Engineer: The target is the bacterial FAD assembly factor SdhE: MNDLETDARRTLWRSRRGLLELDLLLPPFTRARYQLLDAAERAAYRALLEREDTEIWSWLQHRTTPDAPELLSIVEAILRFNTCAAQHAELN

The starting nanobody, numbered sequentially, is: QVQLVETGGGLVQAGGSLRLSCVASGGTSSINAVGWFRQAPGKERDFVAGILIRYGVIYYQDSVKGRFTISRDNAKNTVYLQMNSLKPEDTAVYYCKAGVPPPSNPDGSYDVWGRGTLVTVSS

The predicted pose of the binder on its target:
């Protein structure tokens, strides 16, 4: 198992927060996109996961803005990923 | 205060279908997300499916993908779980949970649980 695979597995585990809103957004993004990110983006995502759940959720709602541009970039990537997936949530 | 009531549980043969409803009342505009969880006898409560209300994001546990469908009806403040191709392993008490941030929650926590509805799948 290479270092990226070990890192991705650990990061997926850390993306599970216990707050339902975050558990619907973060683990799916991590599973699908984390290993496709470059090293700087992965570091920014890991830094985001060190923050408090209410702070992360407030960013994802656009109620507040992250204090660093690389954190903002990752927040927008999470929302873009989940918004594209959400097109399948509409009732048929 | 937000309250959740599950309905639609019952006894069904393997291969059959059930639709569960989670009806929300009291301050429902503060609900961010609704999730379905289940607890089989002697096991921990496990996530099944969830929907993020604002963005319409839906997630399913792998074991139910393709068999279960979560949906909502905003006019009725109701989230549904359509369960098809049921297996005996799906037997559990099913709970709905709502993500409700302060100050809208009744006890300062970030979630509210329903009382549960029993689903039994006979072989």
């Amino acid at each position: 198992m290479n270092d990226l695979e070990t890192d991705a597995r650990r990061t997926l585990w850390r993306s599970r927060r216990g707050l339902l809103e975050l558990d619907l957004l973060l683990p799916p993004f991590t599973r699908a996109r984390y290993q496709l990110l470059d090293a700087a983006e992965r570091a920014a995502y890991r830094a985001l996961l060190e923050r408090e759940d209410t702070e992360i959720w407030s960013w994802l709602q656009h109620r507040t803005t992250p204090d660093a541009p690389e954190l903002l970039s990752i927040v927008e990537a999470i929302l873009r990923f989940n918004t594209c997936a959400a097109q399948h949530a509409e009732l048929n | 205060q937000v309250q959740l009531v599950e309905t639609g549980g019952g006894l069904v043969q393997a291969g059959g279908s059930l639709r569960l409803s989670c009806v929300a009342s009291g301050g429902t505009s503060s609900i961010n997300a609704v999730g379905w969880f289940r607890q089989a006898p002697g096991k921990e409560r496990d996530f099944v499916a969830g929907i993020l209300i604002r963005y319409g994001v839906i997630y399913y546990q792998d074991s139910v993908k393709g068999r279960f469908t979560i949906s909502r009806d905003n006019a009725k403040n109701t989230v549904y779980l359509q369960m098809n191709s049921l297996k005996p392993e799906d037997t559990a008490v099913y709970y709905c949970k709502a993500g409700v941030p302060p100050p809208s929650n009744p006890d300062g926590s970030y979630d509210v649980w329903g009382r549960g509805t029993l689903v039994t799948v006979s072989s």

Analyst: Every structure and binding effect here is computed by a predictive model rather than measured.

Engineer: The first trial swaps binder isoleucine 51 to threonine and valine 100 to proline. The originals graze target Leu24 and Glu21, respectively. Could this weaken the interaction?

Analyst: Yes, it is predicted to weaken it. No reliable pose emerges, so contacts cannot explain why. The starting design remains the current lead.

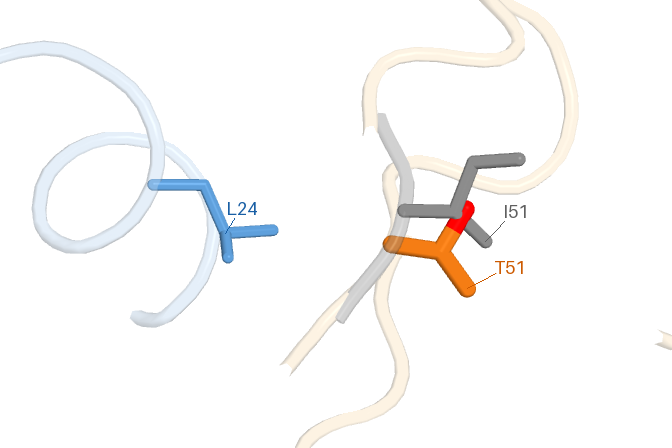
Isoleucine 51 to threonine near target Leu24, with the old side chain gray, the new one orange and the target blue. Throughout, dashed lines are the polar contacts of just the one model drawn; the text goes by what most predictions agree on, which may be fewer bonds.

Engineer: Binder Val34 and Ile51 brush target Leu20 and Leu24, respectively. True or false: valine 34 to isoleucine with isoleucine 51 to valine makes a weaker binder.

Analyst: False; predicted binding barely shifts, so neither is kept. Both light contacts persist. The pose moves, gaining contacts with target Leu20, Glu21 and Arg63 while binder Tyr110 leaves target Leu19 and Thr54, perhaps an even trade.

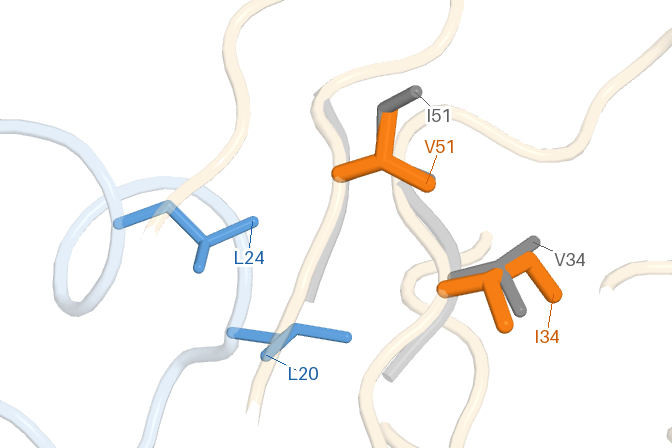
Valine 34 to isoleucine and isoleucine 51 to valine, with target Leu20 and Leu24.

Engineer: Binder Val57, in CDR2, rests against target Asn82. Would valine 57 to isoleucine compromise the hold?

Analyst: Unlikely; the predicted hold tightens greatly, making this the current lead. Ile57 reaches target Thr83 and Ala86 as well as Asn82, and binder Phe37 meets target Leu20. The extra carbon probably fills space along the target's helix.

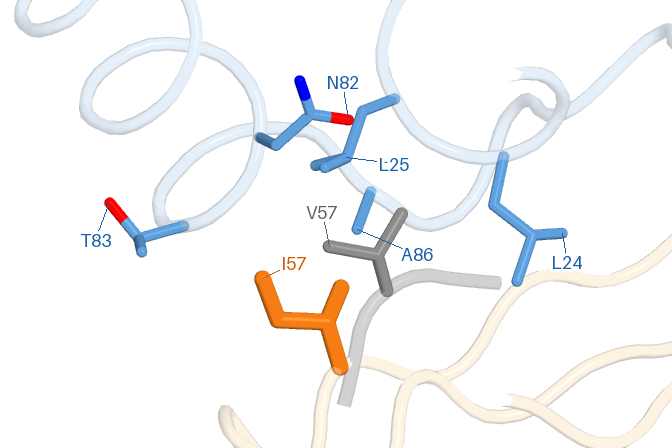
Valine 57 to isoleucine, with target Asn82, Thr83 and Ala86.

Engineer: Binder Pro101, in CDR3, has no stable target contact. Is the interaction likely to be reinforced by proline 101 to arginine?

Analyst: No, it is predicted to be undermined, so proline stays. Arg101 touches target Leu19 and forms a salt bridge with Glu21, but the pose shifts and binder Asn32 loses its hydrogen bond to that glutamate. The new pairing may displace a better arrangement.

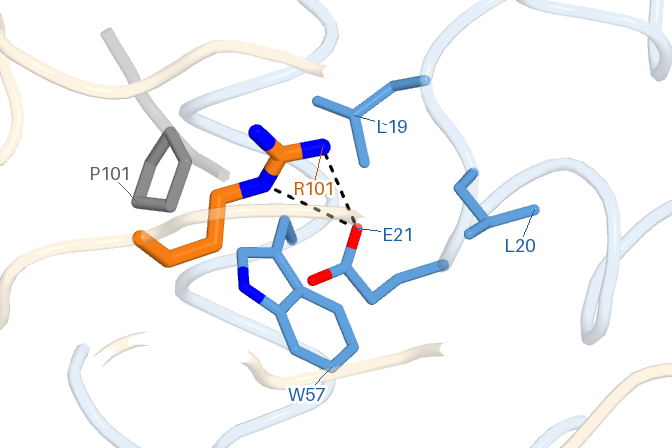
Proline 101 to arginine, with target Leu19 and Glu21.

Engineer: Binder Tyr55 hydrogen-bonds to target Leu60's backbone and touches Leu79; binder Tyr59 bonds to target Asn82 and Leu24's backbone. Could tyrosine 55 to phenylalanine with tyrosine 59 to glutamate weaken the interaction?

Analyst: Yes, modelled binding weakens, and both are dropped. Phe55 lies against target Trp57 and Leu79, and Glu59 pairs with target Arg31, but the tyrosines' hydrogen bonds vanish. In the shifted pose, binder Arg54 also leaves target Gln61. Either missing hydroxyl could matter.

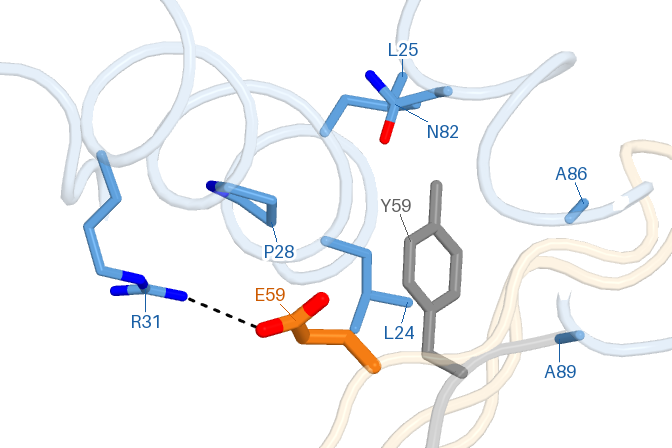
Tyrosine 59 to glutamate, with target Leu24, Pro28, Arg31 and Asn82.

Engineer: Binder Ser104, in CDR3, makes no lasting target contact. True or false: serine 104 to lysine weakens binding.

Analyst: False; computed binding hardly moves, and serine stays. Binder Tyr110 picks up target Asp53, but the lysine finds no steady partner, which probably explains the indifference.

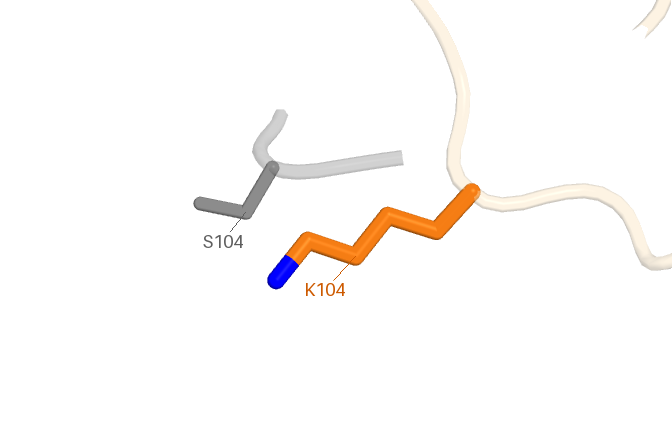
Serine 104 to lysine, with the old binder overlaid on the new pose and no target residue near enough to draw.

Engineer: Would binder tyrosine 55 to threonine compromise the hold, given the tyrosine's contacts with target Leu60 and Leu79?

Analyst: Yes, the predicted hold loosens greatly, so tyrosine stays. Threonine appears too short to reach either partner. Binder Arg54 also loses target Gln61, and binder Ile57 loses target Asn82, suggesting that the tyrosine steadies this stretch of CDR2.

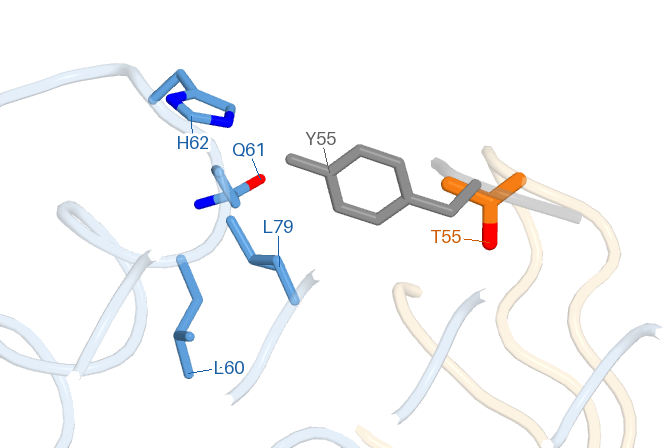
Tyrosine 55 to threonine, with target Leu60, Gln61 and Leu79.

Engineer: In CDR3, binder Ala98 grazes target Leu20. Binder Asp111 touches target Leu19, bonds to Leu20's backbone and sits near Glu21. Is the interaction likely to be reinforced by alanine 98 to isoleucine with aspartate 111 to asparagine?

Analyst: Yes, strongly reinforced in the prediction, and this becomes the current lead. Asn111 keeps the backbone bond and hydrogen-bonds to target Glu21, while Ile98 still only skims target Leu20. Binder Tyr59 loses its bond to target Leu24, but binder Gly56 and Ile58 gain backbone bonds with target Ala89 and Gln87. Removing repulsion between two acids plausibly helps, though neither swap is tested alone.

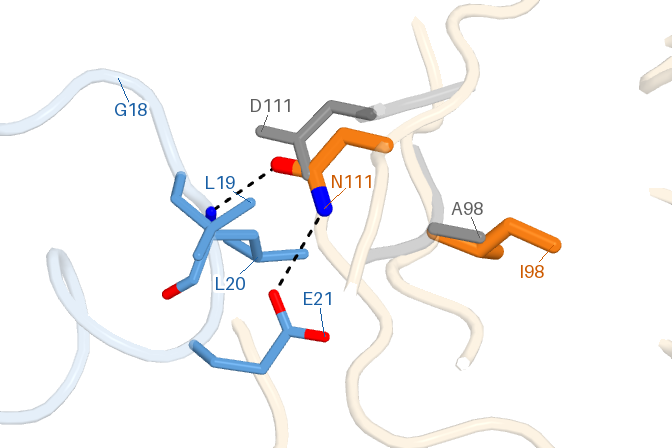
Aspartate 111 to asparagine and alanine 98 to isoleucine, with target Leu19, Leu20 and Glu21.

Engineer: Binder Tyr59 now contacts target Leu24, Pro28, Asn82 and Ala86, while binder Gly99 brushes target Leu20 and Glu21. Could tyrosine 59 to aspartate with glycine 99 to serine weaken the interaction?

Analyst: Yes, predicted binding falls sharply, and neither is kept. Asp59 forms a salt bridge with target Arg31 and Ser99 bonds to target Glu21, but the ring's packing and the backbone bonds to target Gln87 and Ala89 disappear. The new polar contacts apparently cannot compensate.

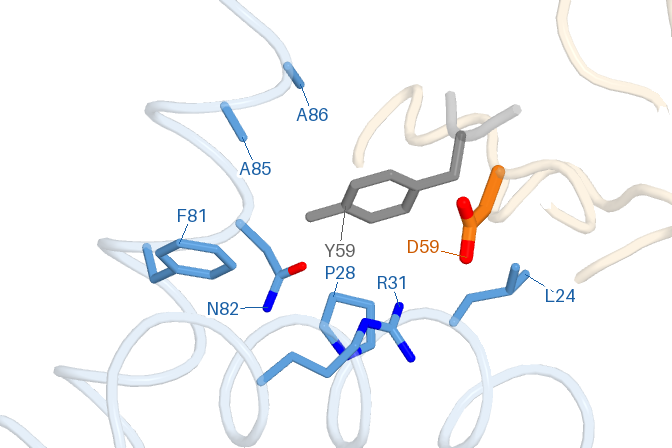
Tyrosine 59 to aspartate, with target Leu24, Pro28, Arg31 and Asn82.

Engineer: Binder Gly99 skims target Leu20 and Glu21, and binder Gly108 skims target Thr54 and Trp57. True or false: glycine 99 to tyrosine with glycine 108 to proline makes a weaker binder.

Analyst: True, it is predicted to be far weaker, so both glycines stay. There is no dependable pose to interpret, though added bulk or stiffness might distort CDR3.

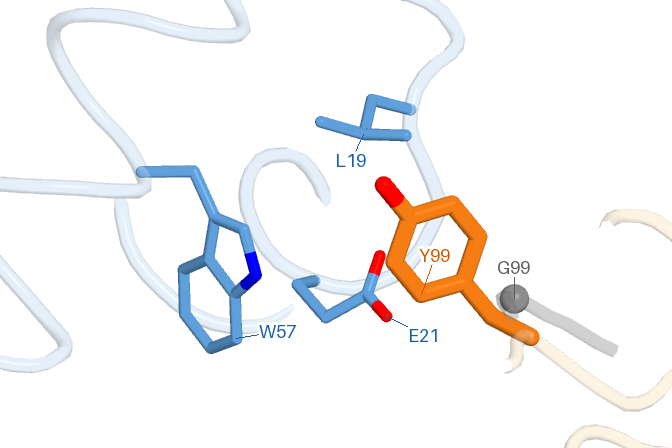
Glycine 99 to tyrosine, with target Leu19, Glu21 and Trp57.

Engineer: Binder Ile51 lightly touches target Leu24 and Ala89, and binder Gly56 pairs with that alanine's backbone. Would isoleucine 51 to proline with glycine 56 to phenylalanine compromise the hold?

Analyst: Yes, the modelled hold suffers severely, and both are discarded. The binder's placement is uncertain. Proline might disrupt the strand leading into CDR2, or phenylalanine might strain its turn.

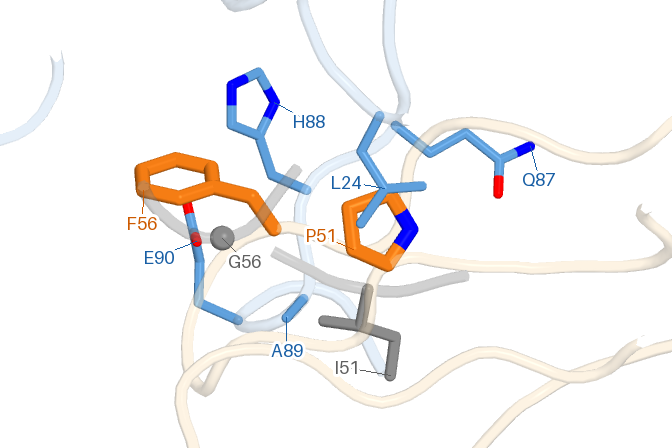
Glycine 56 to phenylalanine and isoleucine 51 to proline, overlaid on the earlier pose, with target Leu24 and Ala89.

Engineer: Binder Asp107, in CDR3, forms a salt bridge with target Arg63, and its backbone bonds to target Gln61. Is the interaction likely to be reinforced by aspartate 107 to tryptophan?

Analyst: No, it is expected to stay much as is, so aspartate remains. Trp107 keeps the backbone bond and lies against target Arg63 and Thr64. That packing may offset losing the salt bridge and CDR2's backbone bonds to target Gln87 and Ala89.

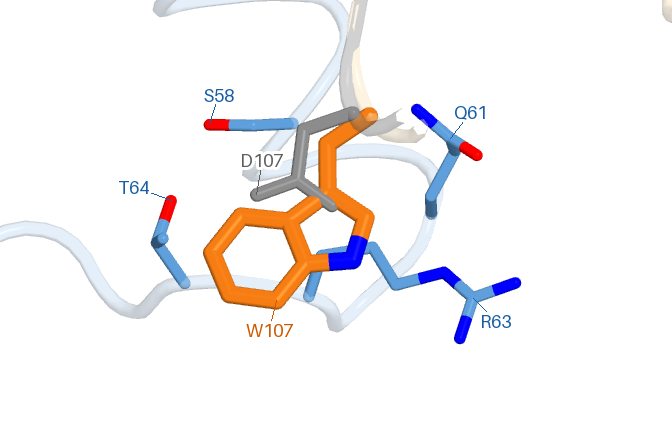
Aspartate 107 to tryptophan, with target Gln61, Arg63 and Thr64.

Engineer: Binder Ile58 runs along target Gln87 to Ala89, and binder Asn111 engages target Leu19 to Glu21. Could isoleucine 58 to phenylalanine with asparagine 111 to threonine weaken the interaction?

Analyst: Yes, computed binding weakens, and neither carries forward. Phe58 has no stable contact, and Thr111 only bonds to target Gly18's backbone. Both patches lose contacts, so either swap could be responsible.

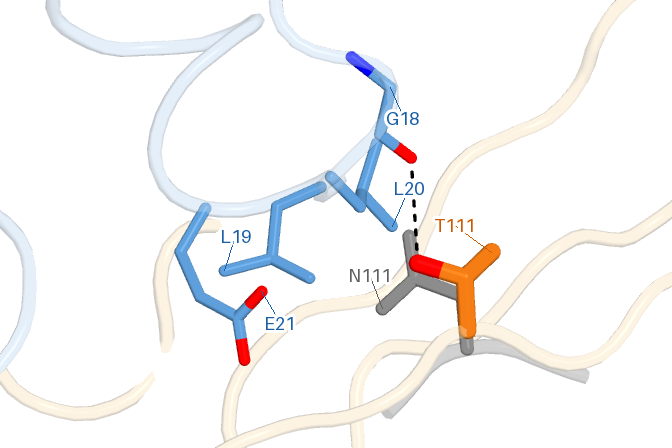
Asparagine 111 to threonine, with target Gly18, Leu19, Leu20 and Glu21.

Engineer: Binder Leu52, in CDR2, nestles among target Glu21, Leu24, Leu25 and Trp57. True or false: leucine 52 to phenylalanine weakens binding.

Analyst: True, predicted binding becomes much weaker, so leucine stays. Phe52 retains only target Leu25 and Trp57, and binder Tyr55 and Gly56 lose their hydrogen bonds to the target. The rigid ring probably fits this mostly hydrophobic spot poorly and displaces its neighbours.

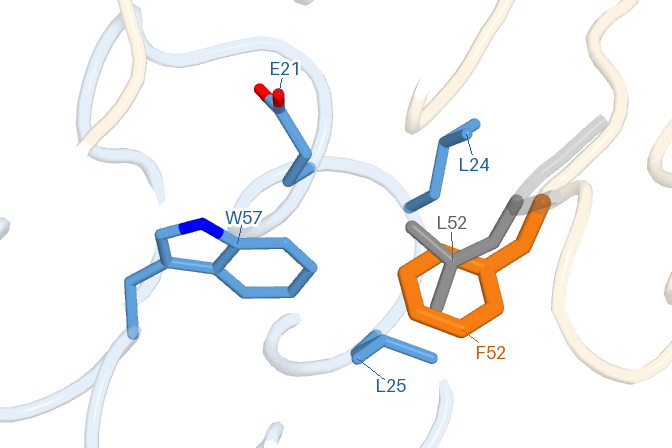
Leucine 52 to phenylalanine, with target Glu21, Leu24, Leu25 and Trp57.

Engineer: Binder Gly50 grazes target Leu24. Binder Arg54 bonds to target Gln61's backbone but sits near the target's likewise positive Arg63. Would glycine 50 to tryptophan with arginine 54 to leucine compromise the hold?

Analyst: Yes, the predicted loss is large, and both are dropped. Trp50 presses on target Leu20 and Leu24, while Leu54 touches target Gln61 without bonding. Backbone pairing with target Gln87 and Ala89 disappears. Crowding or the lost bonds may outweigh any relief from repulsion.

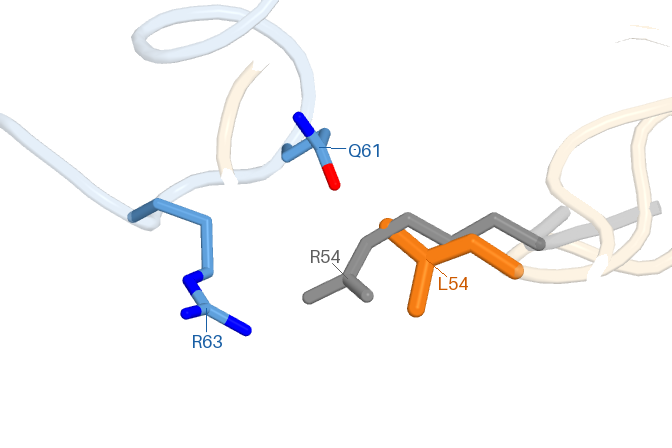
Arginine 54 to leucine, with target Gln61 and Arg63.

Engineer: Binder Ile57 now rests on target Asn82 and Ala86. Is the interaction likely to be reinforced by isoleucine 57 to tyrosine?

Analyst: No, modelled binding stays similar, and isoleucine remains. Tyr57 adds target Leu25, His88 and a hydrogen bond to Thr83, but binder Tyr59 loses its packing against target Asn82. The gains and loss may cancel.

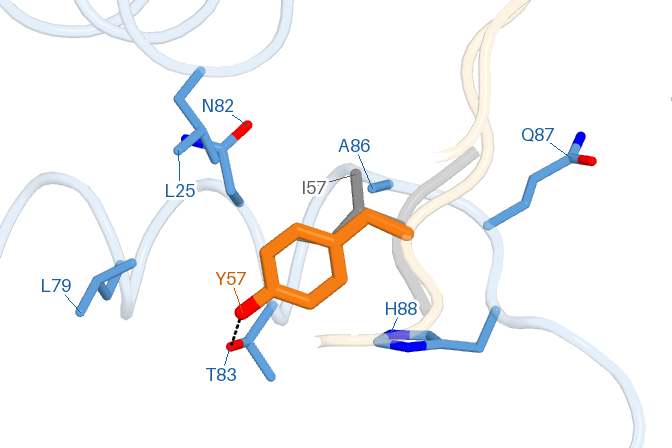
Isoleucine 57 to tyrosine, with target Leu25, Asn82, Thr83, Ala86 and His88.

Engineer: Binder Ala33, in CDR1, sits against target Leu20 and Glu21. Could alanine 33 to tyrosine weaken the interaction?

Analyst: Yes, it is predicted to weaken it greatly, so alanine stays. No trustworthy pose shows why, but there may be no room for a ring.

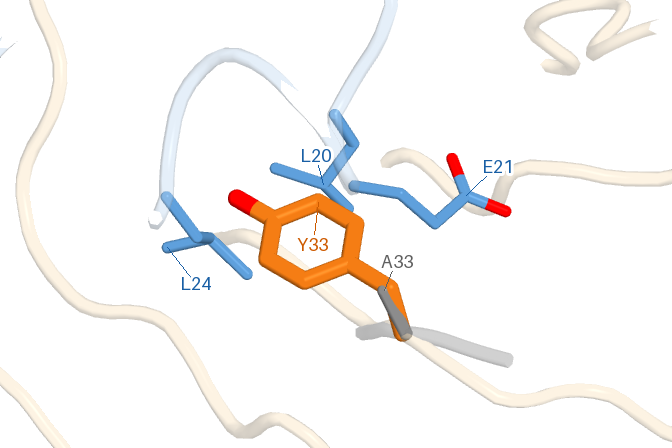
Alanine 33 to tyrosine, overlaid on the earlier pose, with target Leu20, Glu21 and Leu24.

Engineer: Which design comes out best?

Analyst: The one combining valine 57 to isoleucine, alanine 98 to isoleucine and aspartate 111 to asparagine. Its interface is confidently modelled, and its predicted binding far exceeds the start's: QVQLVETGGGLVQAGGSLRLSCVASGGTSSINAVGWFRQAPGKERDFVAGILIRYGIIYYQDSVKGRFTISRDNAKNTVYLQMNSLKPEDTAVYYCKIGVPPPSNPDGSYNVWGRGTLVTVSS

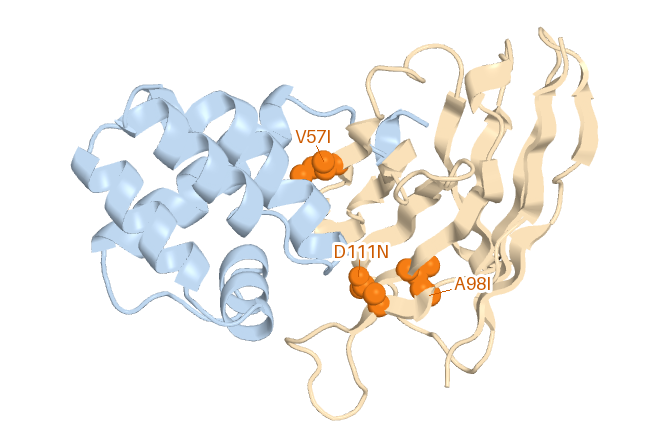
The final complex, with the target pale blue, the binder pale orange and the changed side chains as orange spheres.

Engineer: What does this target want from a binder?

Analyst: The predictions favor a closely fitted CDR2: leucine at 52 against target Leu24, Leu25 and Trp57, and tyrosines at 55 and 59 for both packing and hydrogen bonds. Position 57 suits something larger than valine, with isoleucine and tyrosine comparable. Binder Gly56 and Ile58 pair with the target's backbone at Ala89 and Gln87, and binder Arg54 bonds to target Gln61.

Around target Leu19 to Glu21, they favor a small alanine at binder position 33 and neutral, hydrogen-bonding asparagine at 111, together with isoleucine at 98. They disfavor the rings tried at binder positions 33 and 52, threonine at 55 and arginine at 101. Acids at 59 and bulky replacements for glycines 50, 56 and 99 also look risky, though that evidence comes only from paired swaps. A new salt bridge brings no predicted gain here when existing packing or hydrogen bonds are lost with it.